The target is an acyl carrier protein from Bacillota: MSMFDRIVEYASRQLEIPAEEITRDTTFESLGVDSLDIVEMTMDFEAELGVELDMEGAKISTFGELADYIDERLS

The starting binder is a nanobody, numbered sequentially rather than by an antibody scheme: QLQLVESGGGLVQAGGSMRLSCAASGSTDDYITGWHRQAPGKQRELVAAIADERRYYDDSVKGRFTISRDNTKNTVYLQMNSLKVEDTAVYYCARKIHLYGRSYAYWGQGTQVTVSS

Predicted structure:
Amino acid sequence: MSMFDRIVEYASRQLEIPAEEITRDTTFESLGVDSLDIVEMTMDFEAELGVELDMEGAKISTFGELADYIDERLS
Amino acid sequence: QLQLVESGGGLVQAGGSMRLSCAASGSTDDYITGWHRQAPGKQRELVAAIADERRYYDDSVKGRFTISRDNTKNTVYLQMNSLKVEDTAVYYCARKIHLYGRSYAYWGQGTQVTVSS
């Protein structure tokens, strides 16, 4: 399962956003996902994946960008 | 039901300090707590957040604000030092609770912080 697919499943389950509304180019802003939601999500993935995700200074606006950022930290 | 009460706001001169409190009434299993602010004519923005031992700060407040939690009082604090006029806003606390694989958000009513030059 790709990181993008995992993020979409998280958003559908935890944030009640229909998965069919999310593409890699979908912005968090367009779906009412705020910064606390993003911080919560990254902290959950840190615990699940056993890695540290430092979002300071990162410019992440879309679901695809978040997926790419996390993939970079896993490689 | 979870209810959040912010307190500690008011008027302060630039360079001063202020501590905001976010007390939860009722039983809570909060996962993450965040302080947000909204200045007139601007969008609400996340200022700081705390989950377990992890803390997040927006670049605009890093080094000046400190978020902390006292679990014995079920209260989260935002210590604001070296305050600037641009910190003037209504400050809201929010808590997200993880229940059965879902995240639920609860918001306080907000407390006004005014920083005068």
């Amino acid at each position: 399962m790709s990181m993008f697919d995992r993020i979409v499943e998280y958003a559908s389950r935890q944030l009640e956003i229909p998965a069919e509304e999310i593409t890699r180019d979908t912005t968090f802003e367009s779906l009412g996902v705020d910064s606390l939601d993003i911080v919560e999500m990254t902290m959950d993935f840190e615990a699940e994946l056993g890695v540290e995700l430092d979002m300071e200074g990162a410019k992440i606006s879309t679901f695809g960008e978040l997926a790419d950022y996390i993939d970079e930290r896993l490689s | 039901q979870l209810q959040l009460v912010e307190s500690g706001g008011g008027l302060v001169q630039a360079g001063g300090s202020m501590r905001l409190s976010c007390a939860a009434s009722g039983s809570t299993d909060d996962y993450i707590t965040g302080w947000h602010r909204q200045a007139p004519g601007k969008q609400r923005e996340l200022v700081a957040a705390i989950a377990d031992e992890r803390r997040y700060y927006d670049d605009s407040v890093k080094g000046r604000f400190t978020i902390s939690r006292d679990n014995t009082k079920n209260t989260v604090y935002l210590q604001m030092n070296s305050l600037k006029v641009e910190d003037t806003a209504v400050y809201y606390c929010a808590r997200k609770i993880h229940l059965y694989g879902r995240s639920y958000a609860y918001w306080g009513q907000g407390t006004q912080v005014t920083v005068s030059s």

The site on the target is largely helical. A hydrophobic strip of Leu36, Val39 and Met43 runs beside acidic Asp34, Asp37, Glu40, Asp44 and Glu46, while the nanobody's CDR3 reaches toward the target's Gln14, Leu15 and Glu16. All structures and binding outcomes here are computational estimates, and none has been measured. Each trial makes one or two swaps in the template, the best design so far.

What does S103I do in CDR3? It is predicted to strengthen binding greatly, and the variant becomes the template. Binder Ser103 lies against target Gln14 and hydrogen-bonds to it through the backbone, whereas isoleucine makes its packing contact and backbone bond with target Glu16. Binder Lys96 also gains a salt bridge to target Asp34, which suggests that the larger, nonpolar side chain seats the whole loop better.

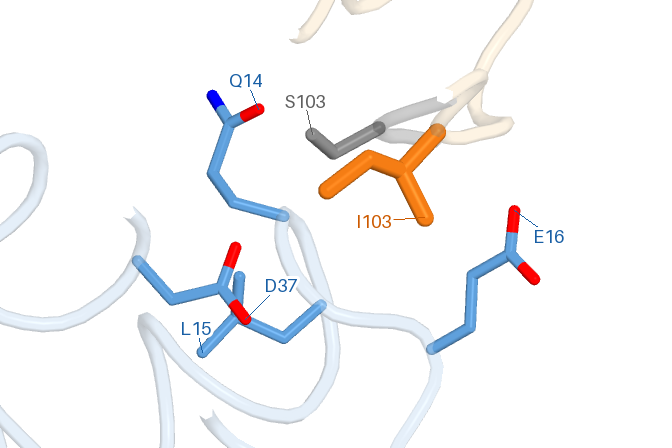
S103I near target Gln14, Leu15, Glu16 and Asp37, with the old side chain gray, the new one orange and target residues blue. The close-ups each come from a single predicted structure, whose polar contacts are dashed; the description keeps to bonds found in a majority of the models.

How does A49S+H98F fare? It scores far below the template and is dropped. In the template, CDR2's Ala49 grazes the hydrophobic strip, and CDR3's His98 hydrogen-bonds to the target's Glu40 and Gln14 backbone. A phenylalanine ring cannot make those bonds, but the variant cannot be placed reliably on the target, and either swap could be responsible.

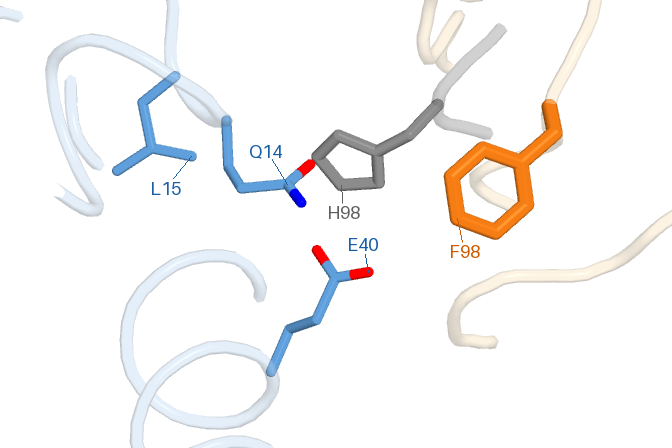
H98F laid onto the template's pose, beside target Gln14, Leu15 and Glu40.

What about I32H, in CDR1? Predicted affinity is much lower, so isoleucine stays. Binder Ile32 rests against target Leu36, Val39 and Glu40. The variant yields no trustworthy pose, so we can only infer that a polar ring fits this mostly greasy spot poorly.

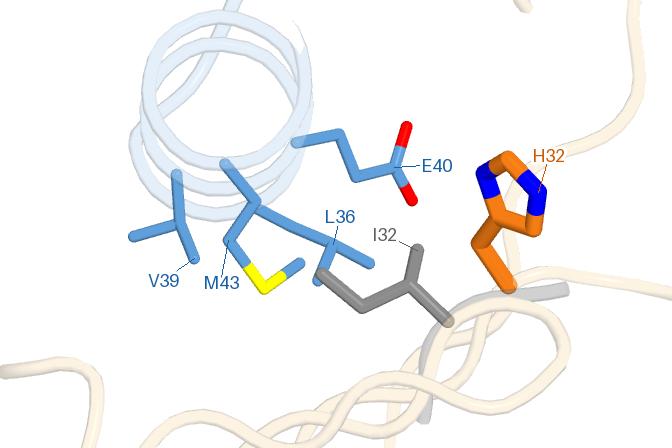
I32H with target Leu36, Val39, Glu40 and Met43.

Where does the CDR3 pair G101N+R102Y land? It scores below the template, and neither swap is kept. Binder position 101 only brushes target Glu16, before and after. Binder Arg102 packs against that glutamate, while tyrosine makes a backbone hydrogen bond to it and neighboring Ile103 loses its own. Removing a positive charge beside an acid is a plausible cost.

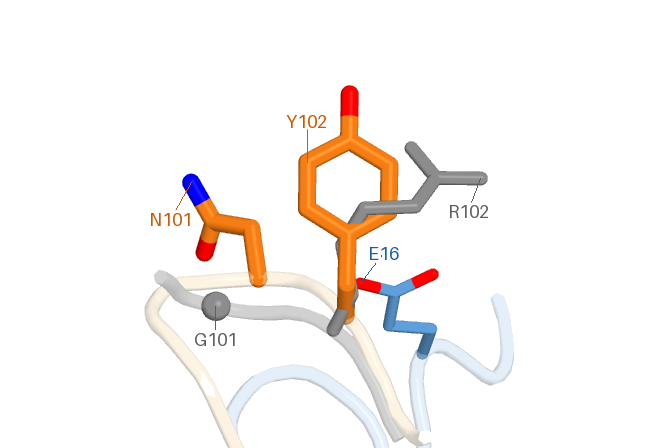
G101N+R102Y beside target Glu16.

What happens in CDR2 with A51R+R55T? The pair is predicted to stabilize the complex, and both swaps enter the template. Where binder Ala51 hardly reaches target Met43, arginine forms salt bridges with target Glu40 and Asp44. Binder position 55 just skims Met43 with either side chain. The new bridges are the likelier explanation, although this trial cannot separate the two swaps.

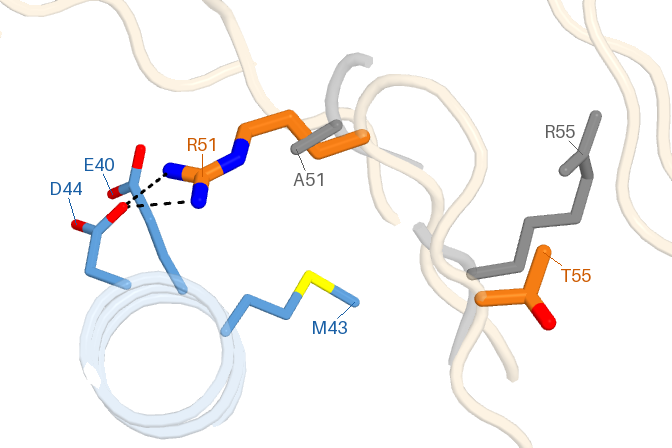
A51R+R55T with target Glu40, Met43 and Asp44.

And if we make R51K+R54F in the same loop? Predicted affinity is higher, and this becomes the template. Binder Lys51 keeps both salt bridges and adds packing against target Glu40. At binder position 54, phenylalanine gives up arginine's salt bridge to target Glu46 but lies across target Met43, Glu46 and now Ala47. A flat ring may suit this partly nonpolar stretch of helix, though the gain belongs to the pair.

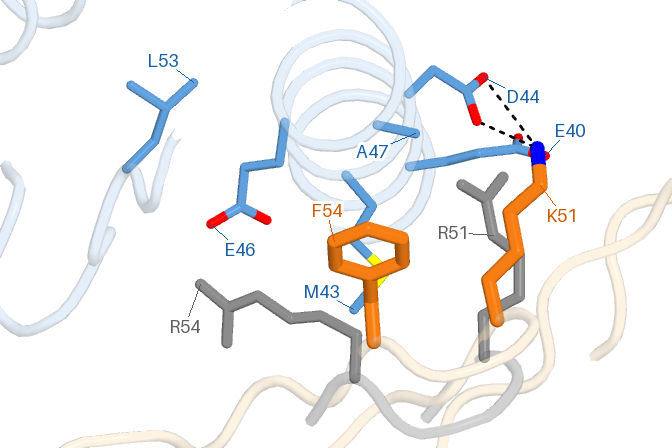
R51K+R54F among target Glu40, Met43, Asp44, Glu46 and Ala47.

What would you expect from Y56R+K96N? It is predicted to weaken binding sharply, and the template stands. In CDR2, Tyr56 leans on target Val39, and arginine adds contacts with target Thr42, Met43, Glu46 and Leu53. In CDR3, however, Lys96 forms salt bridges with target Asp34 and Asp37 and touches Leu36, while asparagine manages only a hydrogen bond to Asp37. The lost charge pairing may outweigh everything the arginine adds.

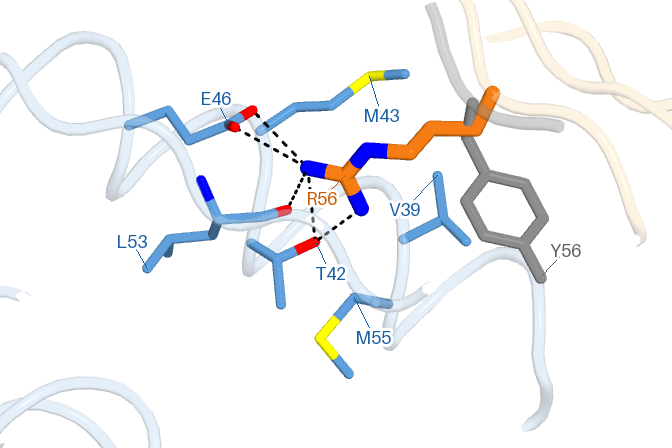
Y56R with target Val39, Thr42, Met43, Glu46 and Leu53.

How does T33V, in CDR1, compare? It scores below the template and is set aside. Threonine and valine are similar in shape, and each makes only glancing contact with target Leu36. The contacts do not explain this result.

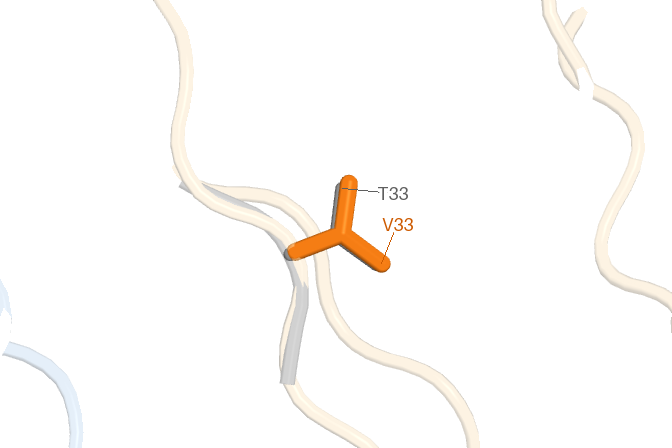
T33V, with no target residue near enough to be drawn.

What does R102Y do by itself? Predicted affinity is lower, so arginine remains. Both side chains rest on target Glu16, but only binder Arg102 forms a salt bridge with it. With the swap isolated, there is firmer ground for thinking that charge matters here.

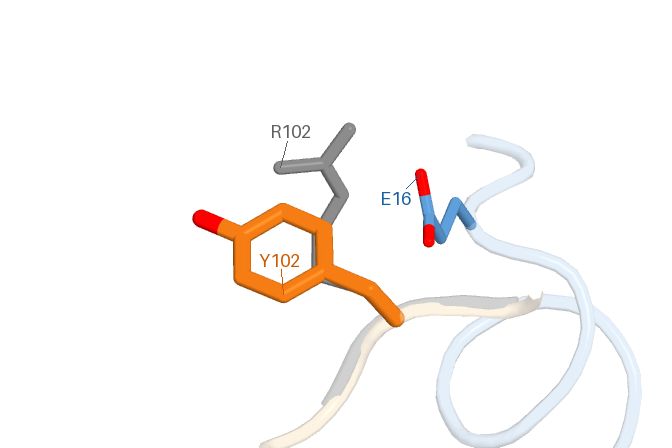
R102Y next to target Glu16.

Which way does K51Y move the prediction? It is predicted to destabilize the complex substantially and is not kept. Tyrosine contacts target Glu40, Met43 and Asp44 and hydrogen-bonds to Asp44, but binder Lys51's salt bridges disappear. Binder Phe54 and Lys96 also lose some packing. Between neighboring acids, a bulky neutral ring seems a poor substitute for a flexible cation.

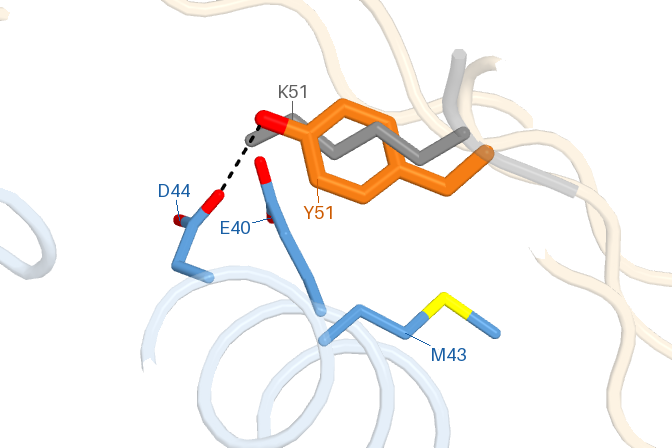
K51Y facing target Glu40, Met43 and Asp44.

What comes of D30L+I103N? The variant scores below the template, which is retained. In CDR1, Asp30 sits near the like charge of target Glu40, and leucine removes that repulsion without finding a lasting contact. Binder Asn103 loses isoleucine's packing against target Leu15 and Glu16 and its backbone bond, and neighboring Arg102 loses its salt bridge. A looser CDR3 may cost more than the relieved repulsion returns.

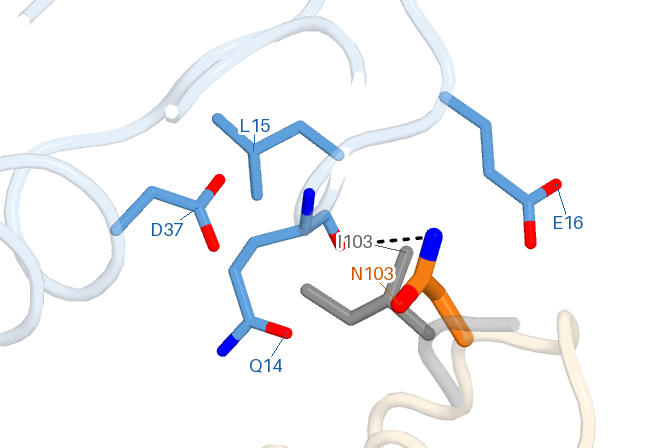
I103N near target Gln14, Leu15, Glu16 and Asp37.

How about K51D+R102A? Predicted affinity is far lower, and both swaps are discarded. Binder Asp51 trades lysine's salt bridges for a negative charge close to target Asp44, while binder Ala102 scarcely reaches target Glu16. Both swaps remove attraction to an acidic surface, so both probably contribute.

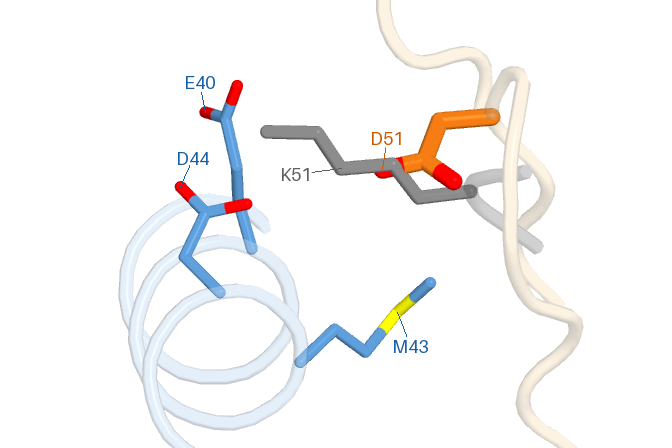
K51D beside target Glu40, Met43 and Asp44.

What is the effect of Y56F? It scores about level with the template, which keeps its tyrosine. Either ring sits against target Val39, so the hydroxyl of binder Tyr56 appears to add little.

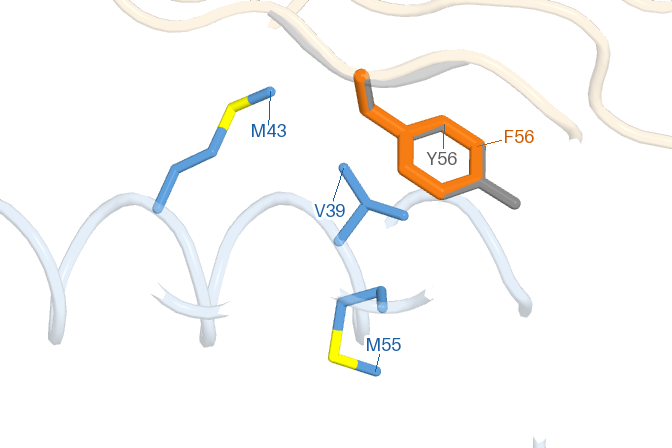
Y56F with target Val39, Met43 and Met55.

Where would you place Y56I+R102L? It scores far below the template and goes no further. Binder Ile56 keeps the contact with target Val39 and adds Met43, Asp54 and Met55. Yet binder Leu102 touches target Glu16 without a salt bridge, and framework Lys62 loses its bridge to target Glu56. The extra packing apparently cannot make up for the lost bridges, the lost ring, or both.

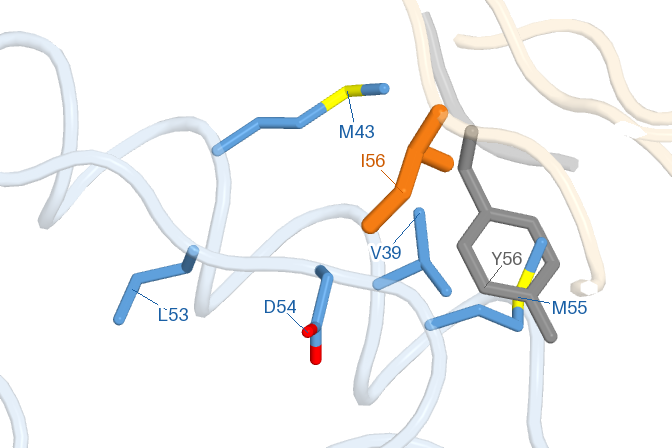
Y56I among target Val39, Met43, Leu53, Asp54 and Met55.

What follows from Y31R+I103T? The pair is predicted to weaken binding, leaving the template unchanged. CDR1's Tyr31 only grazes target Glu40, and arginine finds no consistent partner. Binder Thr103 keeps the backbone bond to target Glu16 and adds a hydrogen bond to the Gln14 backbone, but isoleucine's packing is gone, as is binder Arg102's salt bridge. As with asparagine, a polar residue at 103 may position its neighbor less well.

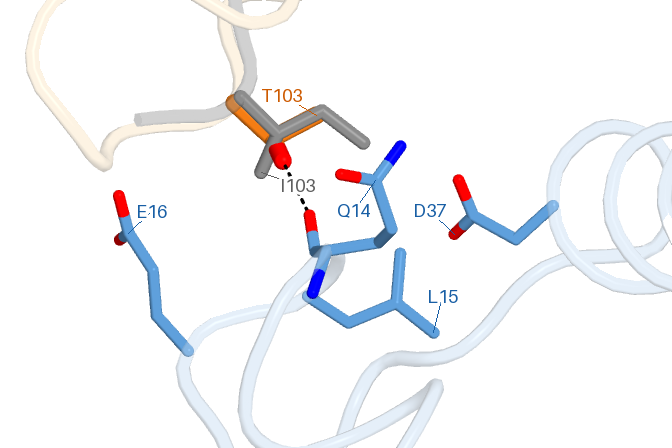
I103T with target Gln14, Leu15, Glu16 and Asp37.

How does the complex respond to Y31K+F54R? The swaps are predicted to destabilize it markedly, and neither is adopted. Binder Lys31 gains a hydrogen bond to target Gln14 and a salt bridge to Glu40. Binder Arg54 touches the same residues as phenylalanine and adds a salt bridge and a hydrogen bond to target Glu46. These contacts do not account for the drop, though the cost of stripping water from charged groups is one possibility.

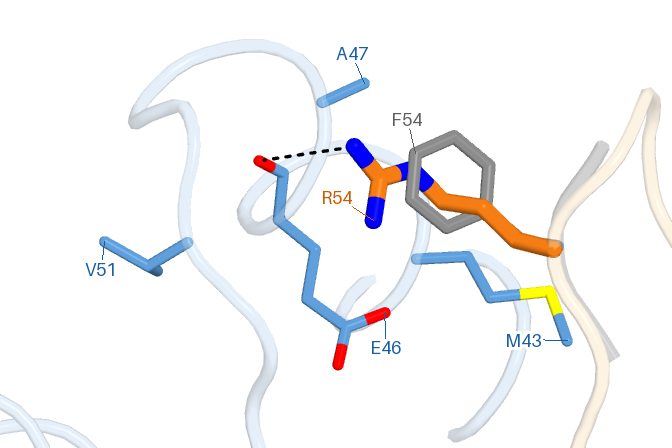
F54R near target Met43, Glu46, Ala47 and Val51.

The best design of the series carries A51K+R54F+R55T+S103I, scores far above the start and has a confidently predicted interface: QLQLVESGGGLVQAGGSMRLSCAASGSTDDYITGWHRQAPGKQRELVAAIKDEFTYYDDSVKGRFTISRDNTKNTVYLQMNSLKVEDTAVYYCARKIHLYGRIYAYWGQGTQVTVSS

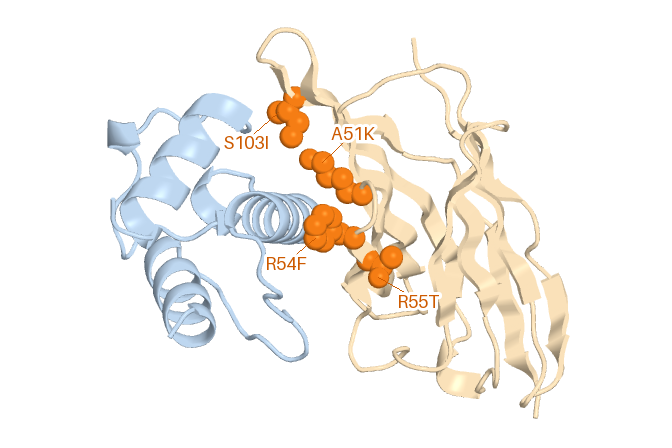
The whole final complex, with the target pale blue, the binder pale orange and side chains that differ from the start as orange spheres.

So what does this target want from a binder? The predictions favor positive side chains placed where they can pair with its acids: binder Lys51 with target Glu40 and Asp44, binder Lys96 with target Asp34 and Asp37, and binder Arg102 with target Glu16. Single swaps support this at 51 and 102. The case for Lys96, and for framework Lys62 against target Glu56, rests on paired swaps, as does that for the hydrogen-bonding His98 in CDR3.

They also favor nonpolar packing alongside those charges. Binder Ile32 and Leu46 cover target Leu36 and Val39, binder Phe54 lies over target Met43 and Ala47, and binder Ile103 meets target Leu15 and Glu16. At binder position 56, tyrosine and phenylalanine serve about equally, and at 33 threonine is preferred to valine for reasons that remain unclear.

On the binder, the predictions argue against tyrosine or an acid at 51, neutral residues at 96 or 102, and polar residues at 32 or 103. Nor do they reward simply adding positive charge or contacts, since variants with lysine or arginine at 31, or arginine at 54 or 56, score lower in the combinations tried.